The target is a bacterial toxin.

Target sequence: MKVFAWSAEKNEKLQRERSISFELVVSQIAAGKILDILEHPDQTRYAGQRLLVVEIDDYAFLVPFIETEQEIFLKTIIPSRKATKKYLKGGK

Starting nanobody binder, numbered sequentially like the target: QVQLQESGGGLVQPGGSLRLSCAASGRISSDDEMGWFRQAPGKGREFVASIIWDDELTDYTDSVKGRFTISRDNAKNTMYLQMNNLKPEDTATYYCARRSWSYGSGPLEDYDHWGQGTQVTVSS

The two are predicted to dock like this:
Amino acid sequence: MKVFAWSAEKNEKLQRERSISFELVVSQIAAGKILDILEHPDQTRYAGQRLLVVEIDDYAFLVPFIETEQEIFLKTIIPSRKATKKYLKGGK
Amino acid sequence: QVQLQESGGGLVQPGGSLRLSCAASGRISSDDEMGWFRQAPGKGREFVASIIWDDELTDYTDSVKGRFTISRDNAKNTMYLQMNNLKPEDTATYYCARRSWSYGSGPLEDYDHWGQGTQVTVSS
């Protein structure tokens, strides 16, 4: 079973600057709030990187990640208006 | 604190190309979104393209896909919009903008800094 991992420094920065955390993302994943999994559009420069599309409070967030055999490493948390419109009716 | 300055607009024939630049003064954080918007006379401001600063995730409005390319140069603190195969309907004032978002403290979709705009005119 794979575990979620992230940079502690990045998580502190997200909490400080954006009021969001990787723990919140993981809690939404555990609650079944994954809307989709996408490949990074630039696989030449970002090979192996994929995007979780996660619903948080009726809005969609993109969470870039790299997966190994043992872990899913979360890189950051980005709100997406396009994903919100596409996956959550009416673009709330 | 952050100031944005567009350049590179001009008059071009249909099918031509232009490259717009948006120079930022001040810090652009790794998860900031930078974007290009445009406004034709008598119309509202419309989204053109966006890029997430460090991750370089991009998005485009449908009418420019395959013709426009957004990019950035972190060392120069500058965002670009390469516009190819320009059409008369691309005529507008183009603005660059930054979104520095925070969860739970305001609208997530609002851009909070804007440039002065640069005119792009595609003569028919």
């Amino acid at each position: 079973m794979k575990v979620f991992a992230w940079s502690a420094e990045k998580n502190e920065k997200l909490q400080r600057e954006r009021s969001i955390s990787f723990e919140l993302v993981v809690s939404q994943i555990a609650a079944g709030k994954i809307l989709d999994i996408l490949e990074h559009p630039d696989q030449t420069r970002y090979a192996g990187q994929r995007l979780l599309v996660v619903e948080i409070d009726d809005y969609a967030f993109l969470v870039p990640f790299i997966e190994t055999e043992q872990e899913i490493f979360l890189k950051t948390i980005i709100p997406s208006r396009k994903a919100t419109k596409k996956y959550l009716k009416g673009g709330k | 604190q952050v100031q944005l300055q567009e350049s590179g607009g001009g008059l071009v024939q249909p099918g031509g190309s232009l490259r717009l630049s948006c120079a930022a003064s001040g810090r652009i954080s790794s998860d900031d979104e930078m974007g290009w918007f445009r406004q034709a006379p008598g119309k509202g401001r419309e989204f053109v393209a966006s890029i997430i600063w460090d991750d370089e995730l991009t998005d485009y409005t449908d009418s420019v896909k395959g013709r426009f390319t957004i990019s950035r140069d972190n060392a120069k603190n500058t965002m670009y919009l390469q516009m190819n195969n320009l059409k008369p309907e691309d005529t507008a004032t183009y603005y660059c903008a930054r979104r520095s978002w925070s969860y739970g403290s305001g609208p997530l979709e609002d851009y909070d800094h804007w440039g002065q705009g640069t005119q792009v005119t595609v003569s028919s």

All structures and effects described here come from computer prediction, and none has been confirmed by experiment.

The first trial combines Ser29→Asp and Ser102→Arg with Asp54→Met, for a predicted gain. In CDR1, Asp29 trades a hydrogen bond to target Glu17 for a salt bridge with Lys13, although it lies near Glu17's like charge. In CDR2, Met54 makes a backbone hydrogen bond to target Tyr46, which the aspartate only grazed. In CDR3, Ser102 merely rested against target Arg18, whereas the longer arginine also hydrogen-bonds to Ser19 and the backbone of Arg16 and Glu17. The credit cannot be divided, and all three replacements enter the template, the best design so far.

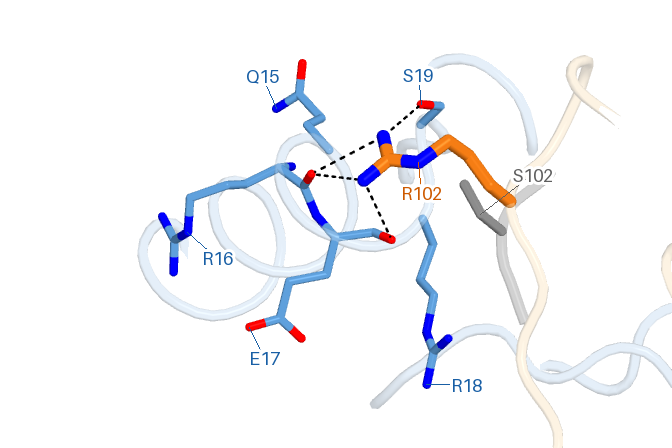
Ser102→Arg beside target Arg16, Glu17, Arg18 and Ser19, with the old side chain gray, the new one orange and target residues blue. The close-ups each come from a single predicted structure, whose polar contacts are dashed; the discussion ignores those that don't recur across predictions.

Arg99→Glu, in CDR3, brings a large predicted loss. The arginine hydrogen-bonds to target Tyr59 and the backbone of Pro79, and lies against that proline. Glutamate is shorter and cannot donate such bonds, which may explain why the variant has no reliable placement on the toxin. The template keeps Arg99.

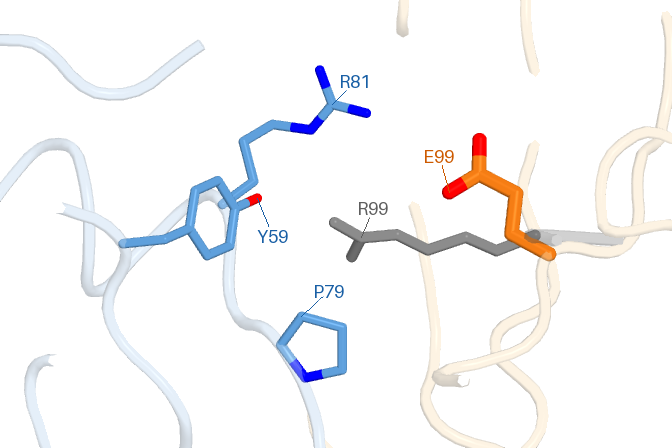
Arg99→Glu overlaid on the template's pose, near target Tyr59, Pro79 and Arg81.

Together, Leu57→Arg and Tyr103→Gly are expected to hurt greatly. Leu57, in CDR2, sits against target His40, Pro41 and Leu51. Tyr103, in CDR3, covers target Ile20, Leu24 and Ile56, hydrogen-bonds to Asp57 and pairs its backbone with that of Arg18. One replacement puts charge into a largely nonpolar contact and the other removes a ring, so either could be why no dependable complex emerges.

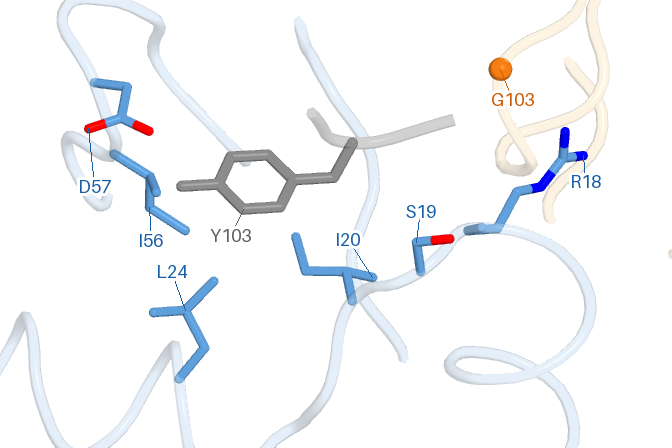
Tyr103→Gly overlaid on the template's pose, near target Ile20, Leu24, Ile56 and Asp57.

The next trial joins Asp55→Ser, Arg99→Tyr and Tyr103→Asp, and the predicted loss is large. In the template, CDR2's Asp55 makes a backbone hydrogen bond to target His40. The variant's position is too uncertain for new contacts to be read, but Asp103 would bring a negative charge to the target's hydrophobic patch and Asp57, and Tyr99 would give up arginine's flexible reach.

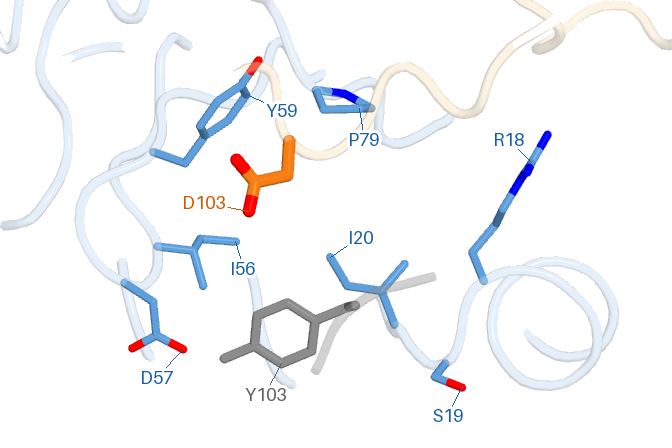
Tyr103→Asp overlaid on the template's pose, near target Ile20, Ile56 and Asp57.

On its own, Arg102→Asn is expected to hurt badly. Asparagine keeps none of the arginine's contacts with the target stretch from Arg16 to Ser19, and the binder docks differently. Arginine's length and hydrogen-bond donors together probably help hold CDR3 there.

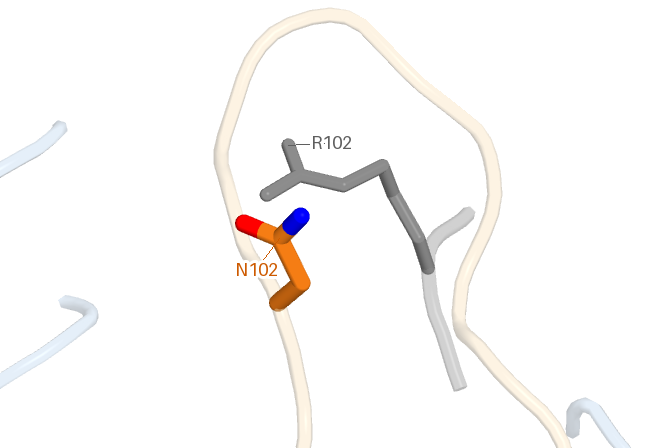
Arg102→Asn, with the template superimposed on the new pose.

A large predicted loss follows from Leu57→Gln, Asp59→Gln and Arg99→Glu, with no trustworthy pose. The glutamines replace a leucine lying against target Leu51 and an aspartate beside target Lys82. Since Glu99 was already very costly alone, the trial says little about either.

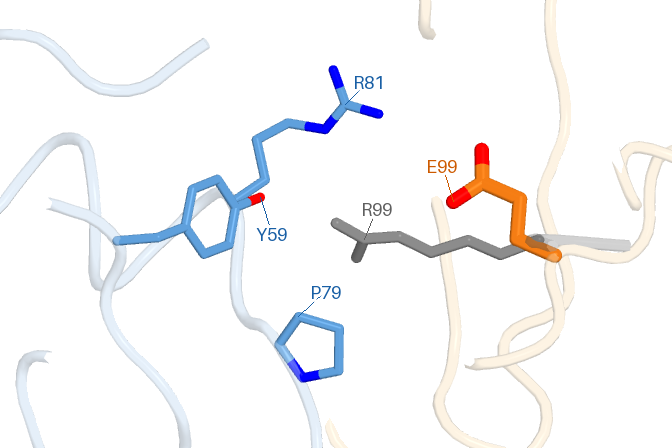
Arg99→Glu overlaid on the template's pose, beside target Tyr59, Pro79 and Arg81.

Trp53→Glu, in CDR2, is expected to help. Neither side chain touches the toxin consistently, and binder Met54 even loses its backbone bond to target Tyr46, so the contacts do not explain the result. One possibility is that extra negative charge suits a site rich in lysine and arginine. Glu53 joins the template.

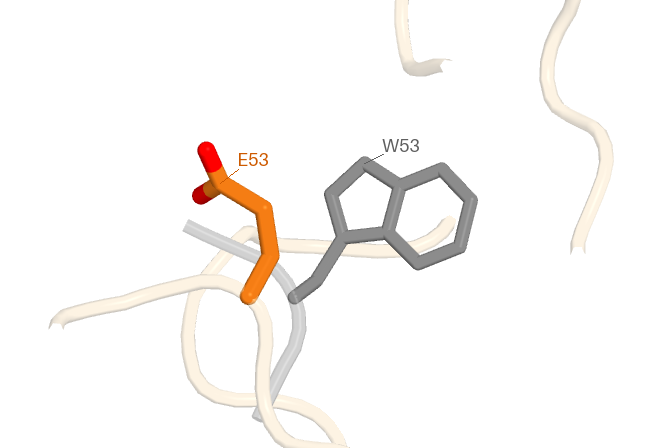
Trp53→Glu, with no target residue close enough to be drawn.

Pairing Asp55→Met with Gly104→Ser yields a predicted gain. Met55 keeps the aspartate's contacts with target His40 and exchanges a hydrogen bond to Gln49 for packing against Leu51 and Pro64, nonpolar partners suited to its flexible side chain. In CDR3, Ser104 just brushes target Asp57, where glycine had no stable contact. Methionine looks the likelier contributor, but neither is tested alone, and both are carried forward.

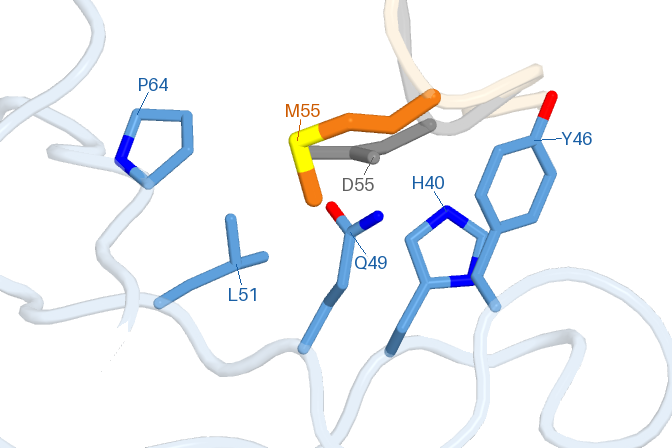
Asp55→Met among target His40, Gln49, Leu51 and Pro64.

With Asp32→Gln and Arg102→Phe, the result is a predicted loss. CDR1's Asp32 gives up its salt bridge with target Arg18, and phenylalanine cannot reproduce the hydrogen bonds of Arg102 to target Glu17 and Ser19. Neither new residue holds on to the toxin. Binder Asp29 and Asp31 pair with Arg18 instead, apparently without making up the difference.

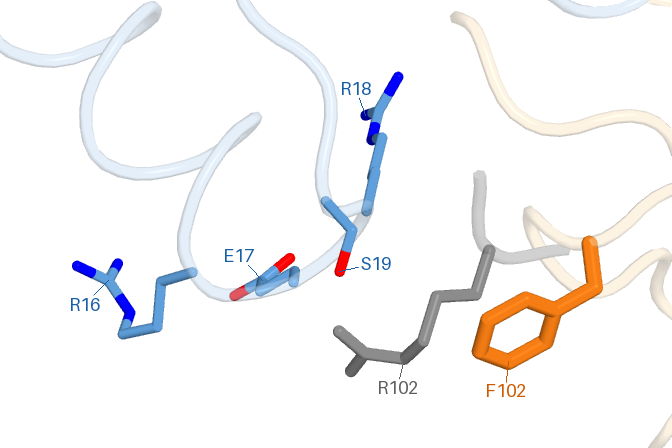
Arg102→Phe beside target Glu17, Arg18 and Ser19.

Asp32→Phe plus Tyr103→Val is expected to hurt severely. Phe32 scarcely reaches target Arg18, the aspartate's former salt-bridge partner. The binder shifts, and Val103 lies against target Tyr59, away from the patch around Ile20 and without the backbone pairing to Arg18. Valine may be too short to span that patch, though both replacements could contribute.

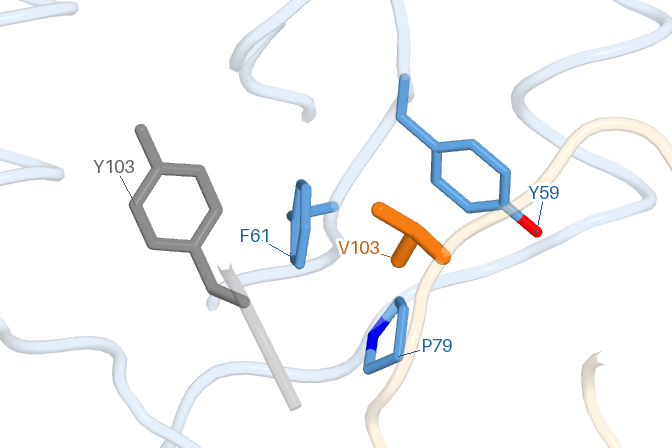
Tyr103→Val near target Tyr59, Phe61 and Pro79, with the template superimposed on the new pose.

Combining Arg99→Asp with Tyr103→Phe produces a large predicted loss. Phe103 preserves the backbone pairing and most of the packing, but lacks the hydroxyl to bond with target Asp57. Asp99 turns a like-charge encounter with target Arg81 into a salt bridge, yet abandons Tyr59 and Pro79. Given the earlier result with Glu99, arginine's hydrogen bonds and packing may matter more than charge matching, although the missing hydroxyl could share the blame.

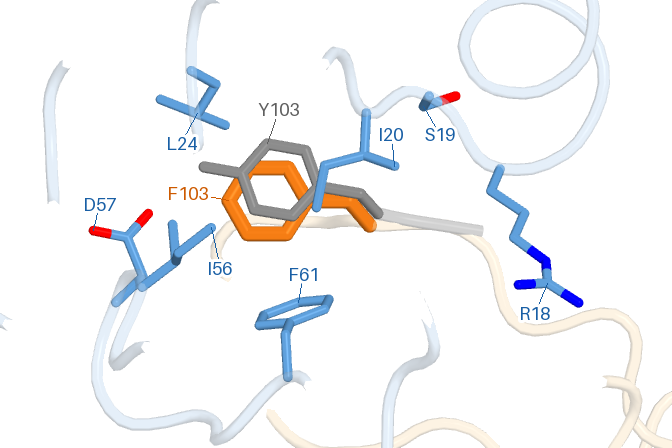
Tyr103→Phe among target Ile20, Leu24, Ile56, Asp57 and Phe61.

Leu108→Ser, in CDR3, carries a large predicted loss by itself. Leucine rests on the rings of target Tyr59 and Pro79, while the small, polar serine makes no lasting contact. Binder Met55 also comes away from target His40. Nonpolar bulk at position 108 seems to help seat the binder.

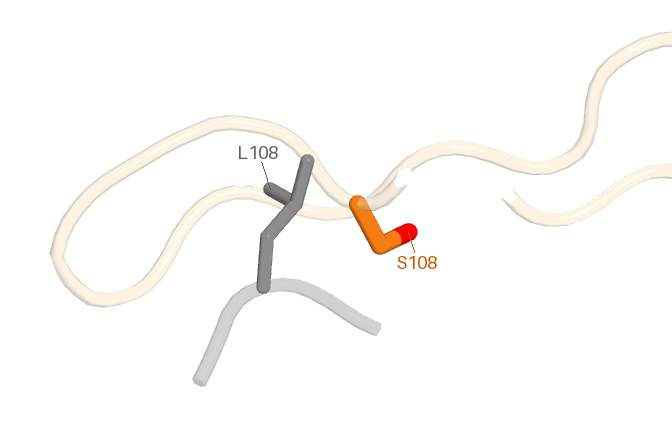
Leu108→Ser, with the template superimposed on the new pose.

In CDR2, Ile52→Lys is expected to hurt greatly. Both residues lie against target Ile78, but lysine brings a positive charge to a hydrophobic partner on an already basic surface. That mismatch may disturb the loop, since binder Met55 loses its bond to target His40 and binder Glu56 leaves target Tyr46.

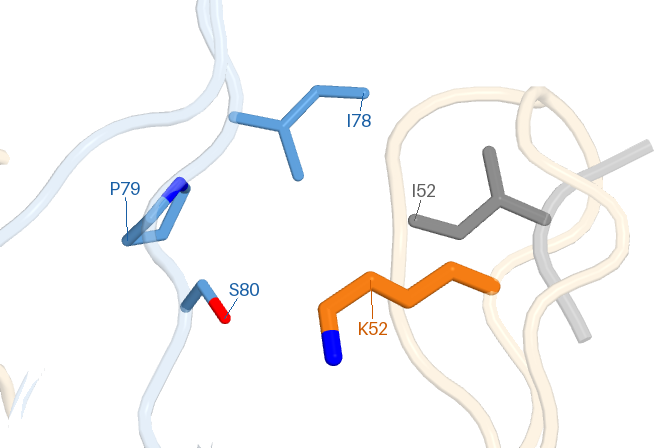
Ile52→Lys beside target Ile78, Pro79 and Ser80.

Three CDR3 replacements, Tyr103→Leu, Ser105→Ala and Asp112→Gln, add up to a predicted loss. Leu103 retains the backbone pairing with target Arg18 and contact with Ile20 and Ile56, and reaches Phe61, but loses Leu24 and the bond to Asp57. Ala105 drops a marginal contact with that same aspartate, and Gln112 forfeits a salt bridge with target Arg81. Leucine appears to be a partial substitute for tyrosine, though its effect is not isolated.

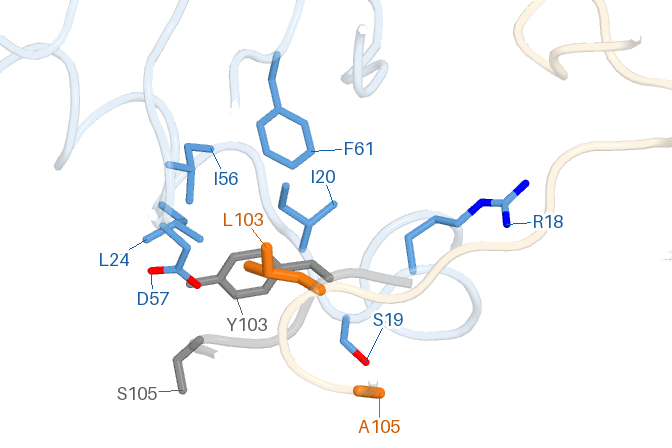
Tyr103→Leu and Ser105→Ala, with target Ile20, Ile56, Asp57 and Phe61.

Reversing a charge with Glu53→Arg causes a large predicted loss. Again neither residue has a stable partner on the toxin, although binder Met55 loses its hold on target His40. Glutamate outperforms both tryptophan and arginine here, which is consistent with a longer-range electrostatic preference or an effect on the shape of CDR2.

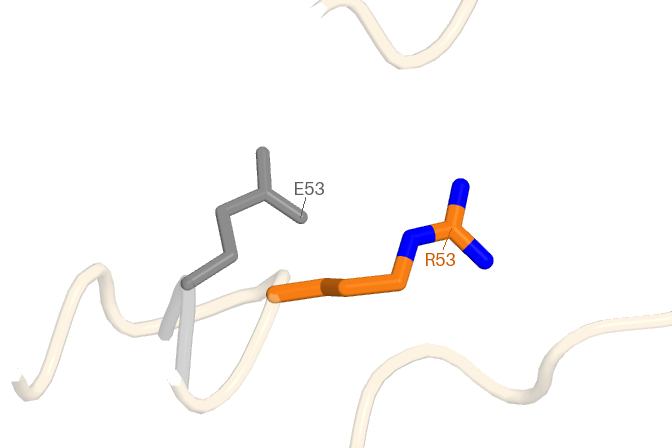
Glu53→Arg, with no target residue near enough to appear.

Glu56→Trp, also in CDR2, is expected to hurt. Glutamate forms a salt bridge with target Arg45 and lies against Tyr46, while tryptophan only skims His40 and Tyr46. Removing the like charge near target Asp42 apparently does not repay the lost interactions.

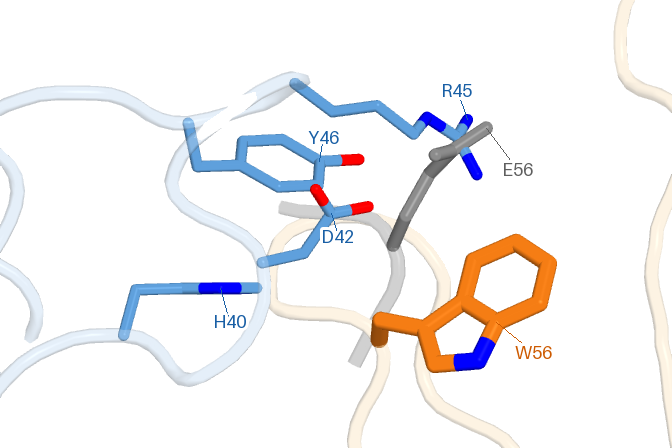
Glu56→Trp near target His40, Asp42, Arg45 and Tyr46.

For Trp101→Arg with Ser105→Ala, the predicted loss is large. CDR3's Trp101 nestles against target Arg18, Ile20 and Pro79 and makes a backbone hydrogen bond to Arg18. In a shifted pose, Arg101 instead forms a salt bridge with target Glu17, close to Arg18's positive charge. As Ser105 hardly touches the toxin, the missing indole ring is the more plausible cause.

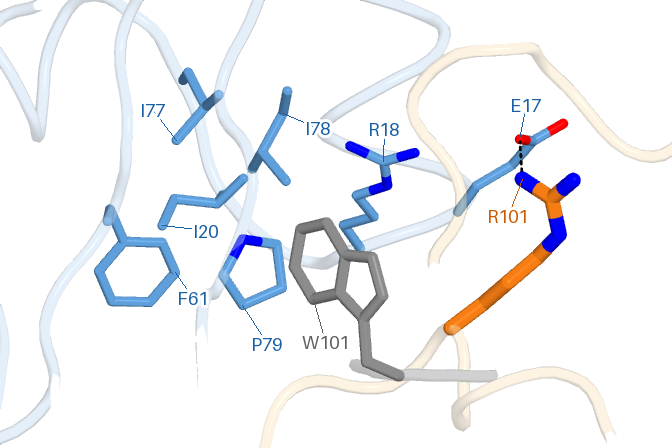
Trp101→Arg near target Glu17, Arg18, Ile20 and Pro79.

Trp101→Val, Arg102→Lys and Tyr103→Gln together are expected to hurt substantially. The binder moves, and Val101 makes a backbone bond with target Ser19 in place of tryptophan's broad packing. Lys102 keeps the charge but not the hydrogen bonds, and Gln103 only grazes target Ser19, Ile20 and Tyr59. The segment probably needs its particular large side chains, though their separate contributions cannot be told apart.

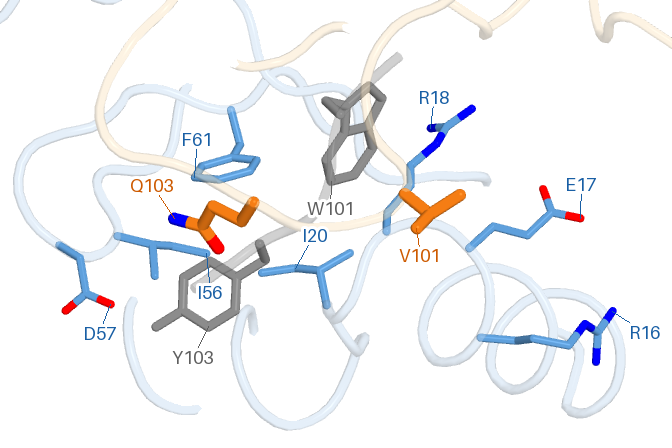
Tyr103→Gln and Trp101→Val near target Arg18, Ile20, Ile56 and Asp57.

The best design overall is the template carrying Ser29→Asp, Trp53→Glu, Asp54→Met, Asp55→Met, Ser102→Arg and Gly104→Ser. It shows a large predicted gain over the start, and its interface is modelled with confidence.

Final sequence: QVQLQESGGGLVQPGGSLRLSCAASGRIDSDDEMGWFRQAPGKGREFVASIIEMMELTDYTDSVKGRFTISRDNAKNTMYLQMNNLKPEDTATYYCARRSWRYSSGPLEDYDHWGQGTQVTVSS

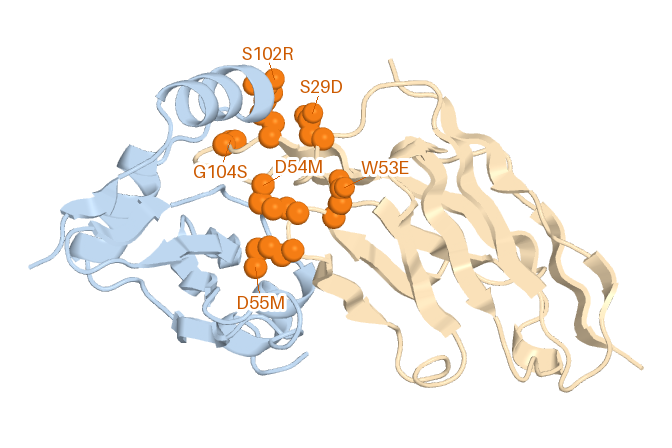
The whole final complex, with the target pale blue, the binder pale orange and side chains that differ from the start as orange spheres.

Against this toxin, the predictions favor a CDR3 that combines nonpolar bulk with well-placed hydrogen bonds. Binder Arg99 and Leu108 engage target Tyr59 and Pro79, and binder Arg102 bonds along target Glu17 to Ser19. Single replacements support all three positions. Large aromatic residues also appear preferred, on the evidence of combined replacements: binder Trp101 against target Arg18, Ile20 and Pro79, and binder Tyr103 across target Ile20, Leu24 and Ile56, with a bond to Asp57.

In CDR2, the predictions favor isoleucine at 52 against target Ile78 and glutamate at 53 and 56, the latter paired with target Arg45. Nonpolar Met55 and Leu57 of the binder suit target Leu51, though neither is tested alone. Elsewhere, binder aspartates meet the toxin's positive charges: Asp29 with Lys13, Asp31 with Lys10, Asp32 with Arg18, Asp59 with Lys82, and Asp110 and Asp112 with Arg81.

The changes to avoid, by the same predictions, are positive charge at binder positions 52 and 53, an acid at 99, and small or polar substitutes for the bulky CDR3 side chains. A new salt bridge is not expected to compensate when the packing and hydrogen bonds at these positions are given up.